# Shaping a minibinder for an Aerococcaceae iron chaperone

This site on an iron chaperone from Aerococcaceae poses a mixed chemical problem. Its strands and loops present aromatic rings, which favor shelter from water, alongside lysines and polar groups, which need either water or suitable partners. A helical minibinder of 93 residues has to accommodate both.

Target sequence: MQAYIQELQNPIQAQQLQQIYDLIQTEFPKLEYAVKWNQPMFLDHGTYIIGFSVSKHYVNVAPEIATMEHFAAEIQARQYATTKNYLKLGATDTVDLDLIRRMIAFNIEEKKDYQKFWR

Starting binder: QELRLRKLSEEEREALQKFEGGLEQLKQALERGERVEVEELRAAMEFHGSELDDDNYKALKRALERAIRDPGASILQKAQRMQDAIRRILENQ

Predicted complex (target, then binder):
Amino acid sequence: MQAYIQELQNPIQAQQLQQIYDLIQTEFPKLEYAVKWNQPMFLDHGTYIIGFSVSKHYVNVAPEIATMEHFAAEIQARQYATTKNYLKLGATDTVDLDLIRRMIAFNIEEKKDYQKFWR
Amino acid sequence: QELRLRKLSEEEREALQKFEGGLEQLKQALERGERVEVEELRAAMEFHGSELDDDNYKALKRALERAIRDPGASILQKAQRMQDAIRRILENQ
Repeated sequence: MQAYIQELQNPIQAQQLQQIYDLIQTEFPKLEYAVKWNQPMFLDHGTYIIGFSVSKHYVNVAPEIATMEHFAAEIQARQYATTKNYLKLGATDTVDLDLIRRMIAFNIEEKKDYQKFWR
Repeated sequence: QELRLRKLSEEEREALQKFEGGLEQLKQALERGERVEVEELRAAMEFHGSELDDDNYKALKRALERAIRDPGASILQKAQRMQDAIRRILENQ
């Protein structure tokens, strides 16, 4: 993950991802880092917990559709751009680390007995 | 094969462009001798396809599943066919 962040050309996007990575390292050290189809992601017992990509204007946070729906009201209150699958962090957005922490914790609990990669 | 999705939004187009690029990376990994499983192709389709509206995702999934499930195709052939299908979809927009 650190190597992925270091190669990003946009310093704002690098800082946004660095905050999230520091959170994961500190509070979820048991999550397994993987790169699949050139996308960084974190797994628990081989199941997908949260993944990331970047576009020209956004850092995309992908916690699965069900988690986006579960936290929909909080996401809306923060006025983040979204898709069905992505919480999108623009250049002027503050990273809500508490929300991201709760998304990760929610997925770990919801998928603790899960056997497939996706929900 | 003529694969036509409904008009793509900017976000949907970007997702398919990322998917196409990810398949190129997988093909290069296979050419270097790295092991890639069929499940990785399916997971990539599900990750990028989740950005599409439901009708477009169903059409994409149907178009790509034929390549994924072909028992006579190597993983490299499956990845190439999926990439070709995505390129045609993007060209038809």

All structures and effects described here come from computational prediction and may not match real binding.

At the start, the binder's second helix lays Ala43, Ala44 and Phe47 against target Trp37. On its first helix, Glu11 pairs with target Lys88, and Lys18 hydrogen-bonds to the backbone of target Val54. Each variant is made from, and compared with, the best design so far, called the working design.

## A44F+S50E

A44F+S50E gives a worse predicted binder. Binder Ala44 rests against target Trp37, and binder Ser50 hydrogen-bonds to target Asn85. With both enlarged, the binder cannot be placed reliably. Crowding is plausible, but this variant cannot separate the swaps.

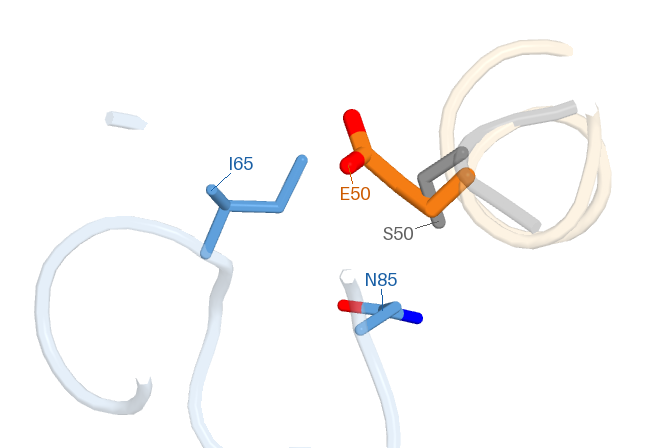
S50E is laid onto the earlier pose near target Ile65 and Asn85, with the old side chain gray, the new one orange and target residues blue. Throughout, dashed lines are the polar contacts of just the one model drawn; a bond that most other predictions lack is treated as absent in the text.

## F47D+E51M

The prediction for F47D+E51M is reduced binding. Binder Phe47 sits among target Trp37, Gln39, Tyr48 and Trp118, while binder Glu51 meets target Tyr86. The variant has no dependable pose. A charged aspartate probably suits those aromatic surroundings poorly, although the methionine may contribute.

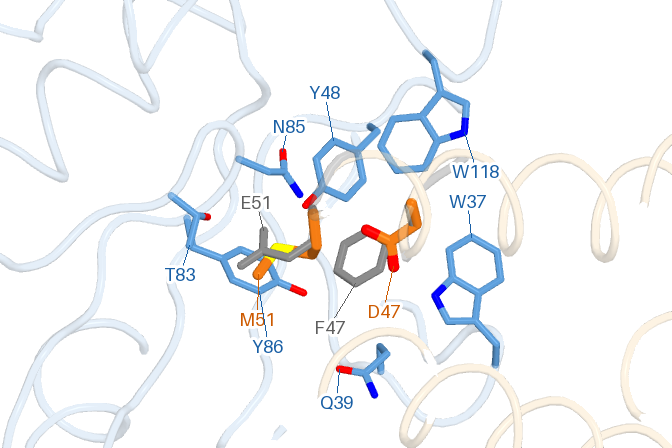
F47D+E51M is overlaid on the earlier pose, with target residues including Trp37, Tyr48, Tyr86 and Trp118.

## D53E

Against the working design, D53E ranks about equally for predicted binding. Neither acid at this binder loop position keeps a steady target contact. A backbone hydrogen bond appears between binder Phe47 and target Tyr86 without evident benefit, and the swap is not kept.

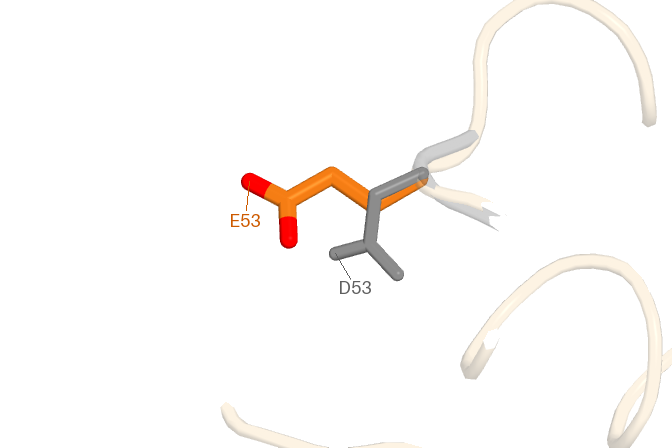
D53E is shown with the old binder laid onto the new pose and no target residue close enough to draw.

## E11D

E11D confers essentially no change in predicted binding. Binder Glu11 forms a salt bridge with target Lys88, whereas the shorter aspartate only grazes target Ser55, Tyr58 and Lys88. Keeping the negative charge may be enough here. The working design retains glutamate.

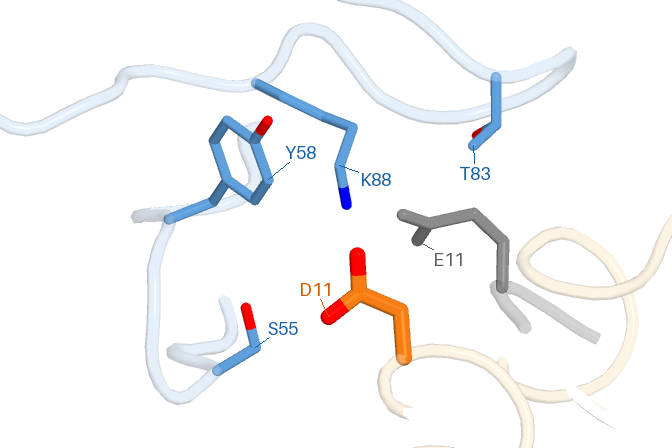
E11D is shown with target Ser55, Tyr58, Thr83 and Lys88.

## E40Y

E40Y is predicted to be affinity-reducing. Binder Glu40, on the second helix, lies against target Trp37, but tyrosine leaves the binding arrangement uncertain. An aromatic neighbor does not guarantee that an added ring has room to stack.

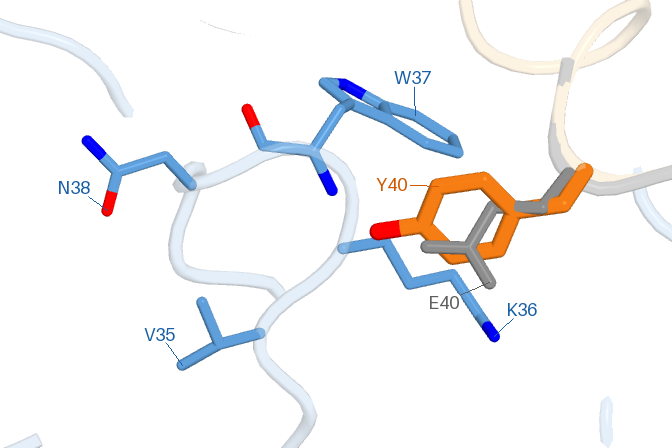
E40Y is laid onto the earlier pose beside target Val35, Lys36, Trp37 and Asn38.

## A43V+F47N

When A43V+F47N enters the working design, predicted binding declines. Both original binder residues touch target Trp37 and Trp118, and the variant finds no convincing pose. Losing the phenyl ring is again a likely cause, though branched valine may also fit poorly.

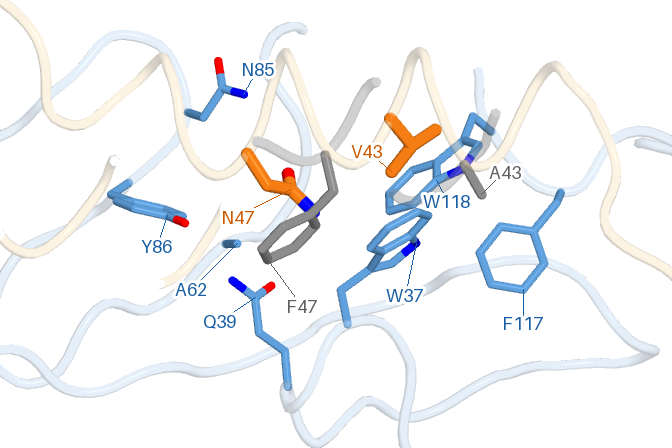
A43V+F47N is shown with target residues including Trp37, Gln39, Tyr86 and Trp118.

## S50E

S50E alone makes a worse binder in the prediction. Binder Ser50 hydrogen-bonds to Asn85 in a target loop, and with glutamate no reliable complex emerges. This swap is therefore unfavorable even without A44F, perhaps because the loop cannot accommodate a long, charged neighbor.

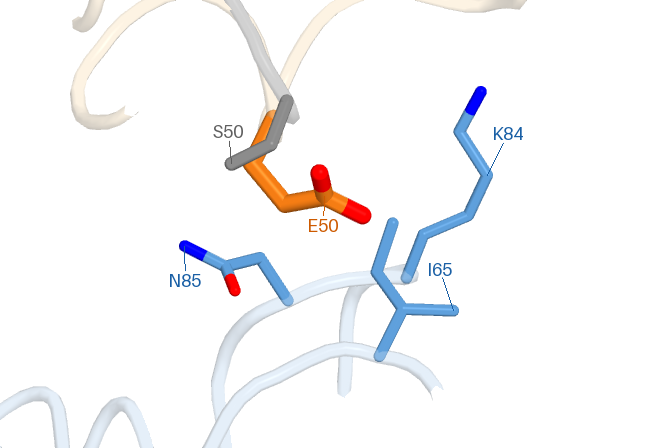
S50E is overlaid on the earlier pose near target Ile65, Lys84 and Asn85.

## A43M

For A43M, the predicted call is enhanced binding. Binder Ala43 touches target Trp37 and Trp118; methionine keeps both and reaches target Phe117. Its flexible, nonpolar chain probably fills space between the rings. Binder Glu10 also gains a hydrogen bond to target His57, and A43M joins the working design.

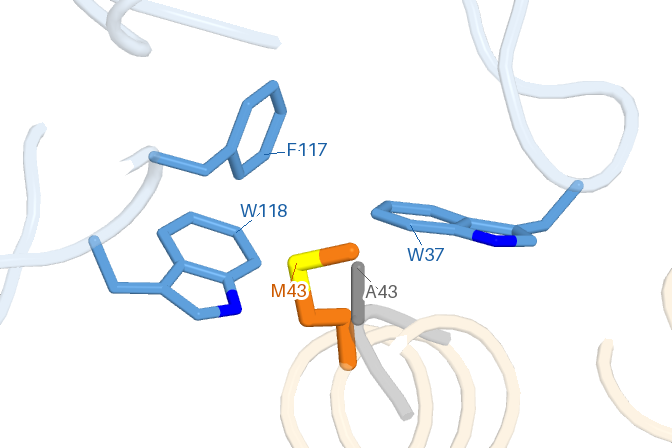
A43M is shown with target Trp37, Phe117 and Trp118.

## L26M+M45L

Compared with the working design, L26M+M45L ranks higher for computed binding. Binder position 26, on the first helix, touches target Trp37 before and after, while position 45 has no steady target contact in either form.

Elsewhere, binder Phe47 gains contact with target Ala62 and Tyr86, including a backbone hydrogen bond to the latter, and loses target Trp118. The helices may settle differently, but neither swap can be credited alone. Both are carried forward.

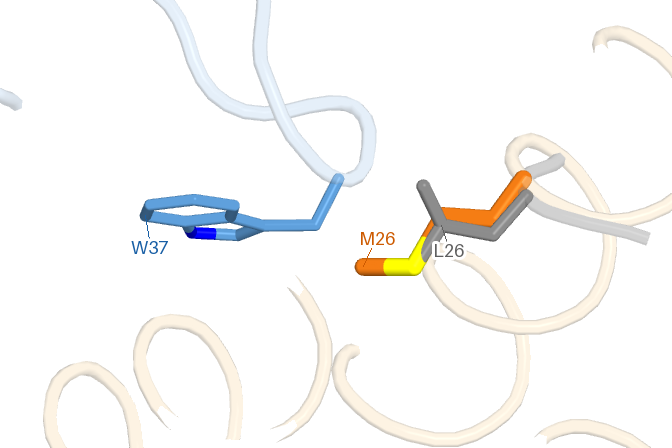
L26M is shown beside target Trp37.

## E11R+A44Q

E11R+A44Q confers greatly diminished predicted binding. Binder Glu11 hydrogen-bonds to target Ser55, touches Tyr58 and pairs with Lys88. Arginine keeps none of these, plausibly because the lysine repels it. Binder Gln44 still meets target Trp37, but binder Met43 and Phe47 lose that ring, so either swap may contribute.

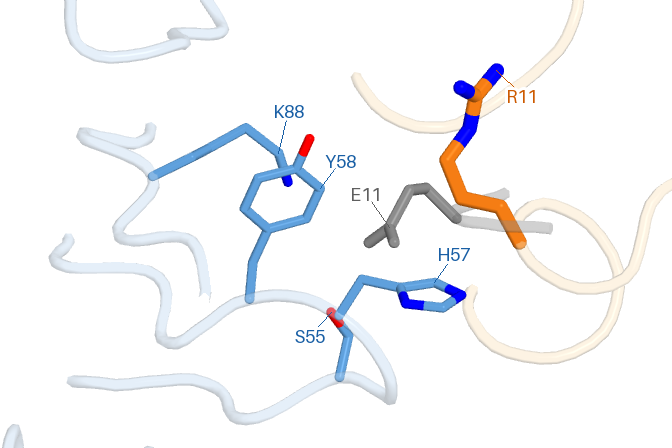
E11R is shown with target Ser55, His57, Tyr58 and Lys88.

## E40L+M43I

E40L+M43I is computed to be strongly affinity-reducing. Binder Leu40 leans on target Lys36, which glutamate only brushes. Binder Ile43 touches target Lys36 and Trp118 but lacks methionine's contacts with Trp37 and Phe117. The salt bridge from binder Glu11 to target Lys88 also disappears, suggesting that the pair shifts the wider interface.

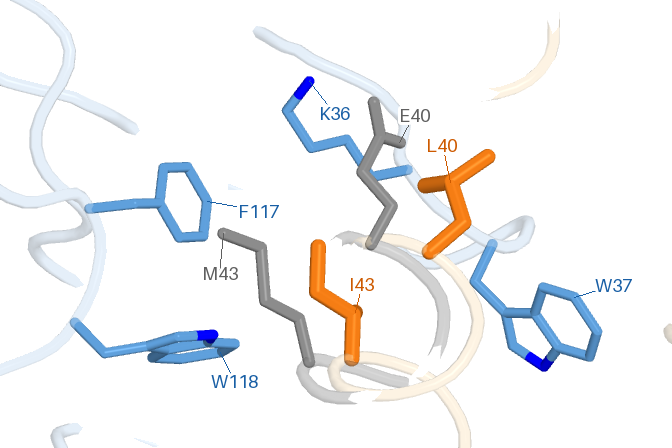
E40L+M43I is shown with target Lys36, Trp37, Phe117 and Trp118.

## S50G

With S50G introduced, modelled binding improves. Binder Ser50 at this stage hydrogen-bonds to target Thr83, whereas glycine only skims Thr83 and Asn85. Binder Glu46 gains a hydrogen bond to target Trp118 and binder Lys18 reaches target Ser55, although binder Glu10 and Glu11 lose hydrogen bonds.

Glycine usually costs helix stability, but here it may allow a closer fit, consistent with the decline for the larger glutamate. S50G is kept.

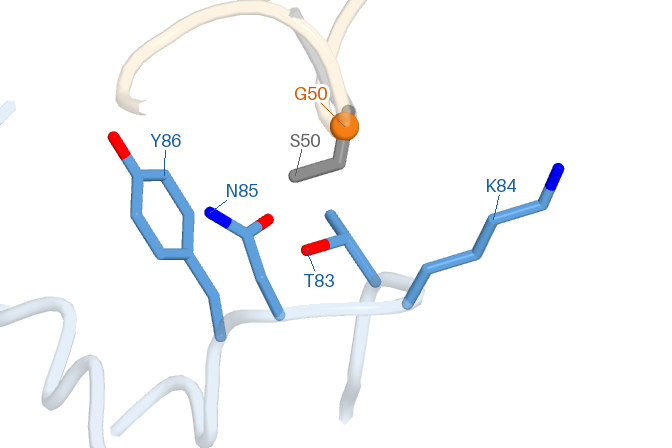
S50G is shown with target Thr83, Lys84, Asn85 and Tyr86.

## M26L+R69S

M26L+R69S yields a worse predicted binder. Binder Leu26 contacts target Trp37 more than methionine now does, and position 69, on the third helix, has no steady target contact either way. These local contacts do not explain the decline, though binder Phe47 loses its contact with target Ala62 and a backbone hydrogen bond to Asn85.

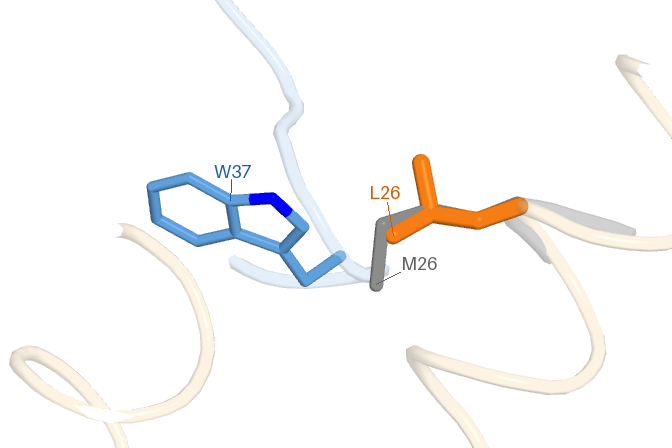
M26L is shown beside target Trp37.

## E51L

The prediction for E51L is sharply reduced binding. Binder Glu51 lies against target Thr83 and Tyr86 and forms a salt bridge with Lys88. Leucine retains only the tyrosine contact, suggesting that nonpolar contact cannot replace the charge pairing on this part of the second helix.

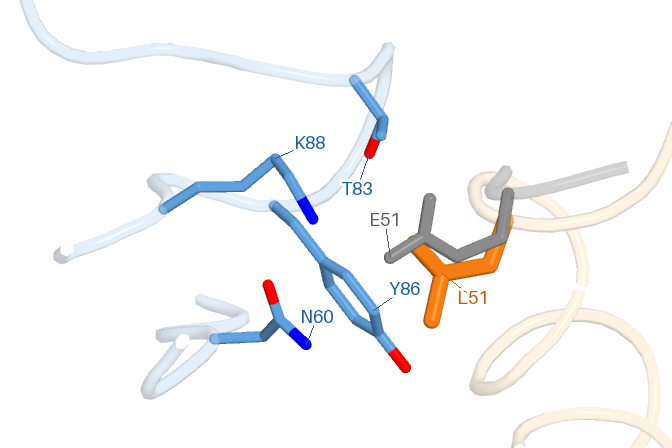
E51L is shown with target Asn60, Thr83, Tyr86 and Lys88.

## E14S

Against the working design, E14S ranks far lower for predicted binding. Binder Glu14 extends from the first helix along target Ser55 and Lys56, hydrogen-bonding to the latter's backbone. Serine makes only glancing contact with Ser55. Although polar, it appears too short to span the gap.

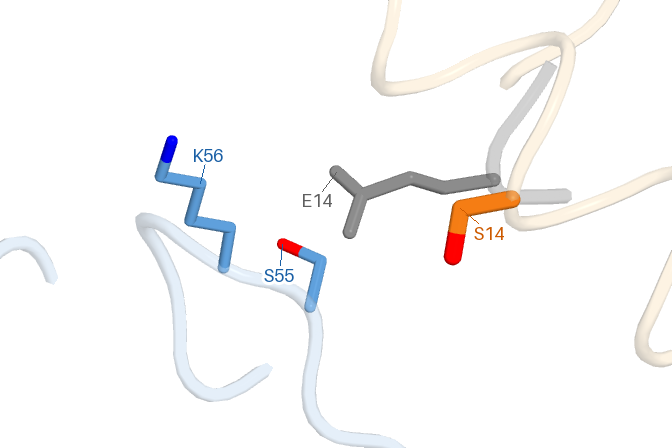
E14S is shown with target Ser55 and Lys56.

## E11D+K18N

E11D+K18N confers much weaker computed binding. Binder Asp11 keeps the salt bridge to target Lys88 but loses contact with Tyr58. Binder Asn18 gives up lysine's hydrogen bond to the target Val54 backbone and its contact with Ser55, merely brushing Gln39. The earlier tolerance of E11D points toward K18N, but that comparison involves a different working design.

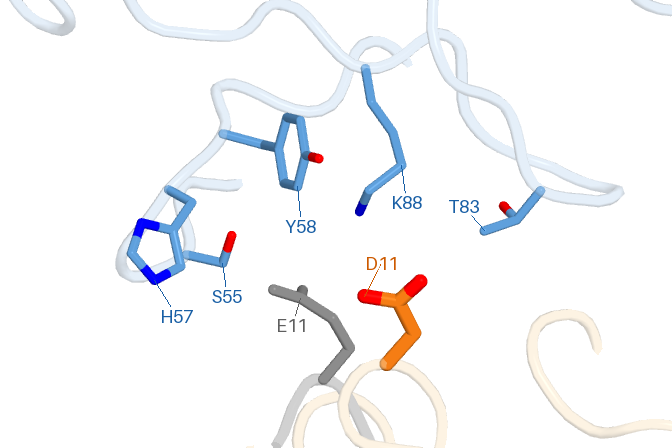
E11D is shown with target Ser55, His57, Tyr58, Thr83 and Lys88.

## D54H

D54H is predicted to be strongly affinity-reducing. Binder Asp54, on the third helix, only lightly touches target Lys84, and histidine has no lasting contact. Lost charge attraction may matter, but so faint a contact does not readily explain the size of the drop. Hydrogen bonds from binder Gly21 to target Asn38 and binder Glu46 to target Trp118 also vanish, as in the preceding three variants, hinting at a shared shift in pose.

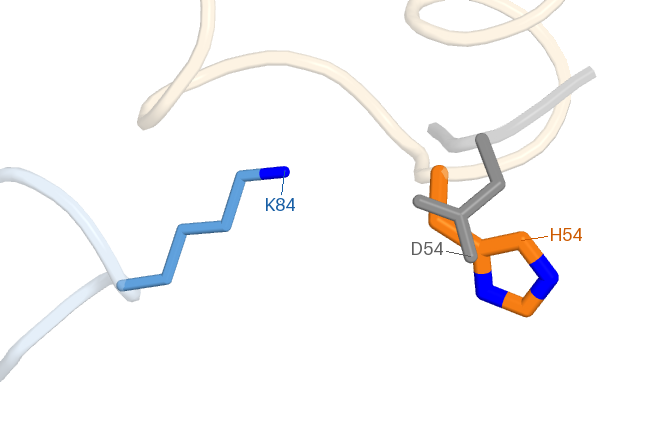
D54H is shown near target Lys84.

## The final design and what this target wants

The best design overall carries L26M+A43M+M45L+S50G. Its predicted binding is far better than that of the starting binder, and its interface is modelled with confidence.

Final binder: QELRLRKLSEEEREALQKFEGGLEQMKQALERGERVEVEELRMALEFHGGELDDDNYKALKRALERAIRDPGASILQKAQRMQDAIRRILENQ

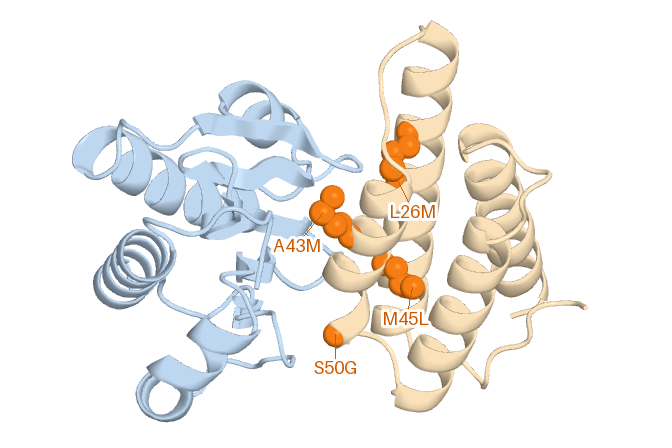
The final complex shows the target in pale blue and the binder in pale orange, with side chains that differ from the start as orange spheres.

The predictions favor nonpolar side chains against the target's aromatic patch. Binder Phe47 sits among target Trp37, Tyr48, Tyr86 and Trp118, while flexible Met43 extends coverage to target Phe117. Glycine is the preferred residue of those tried at binder position 50. Alanine remains the cautious choice at 44, and Met26 and Leu45 are supported as a pair.

Around this patch, the predictions favor complementary charge and sufficient reach. Binder positions 11 and 51 supply acids for target Lys88, the long side chains of binder Glu14 and Lys18 reach the target backbone, and binder Asp54 is best retained near target Lys84. They disfavor replacing the ring at binder position 47 with a small polar group, placing tyrosine at 40 or glutamate at 50, shortening the side chains at 14 and 18, and removing the acids that face target Lys84 and Lys88.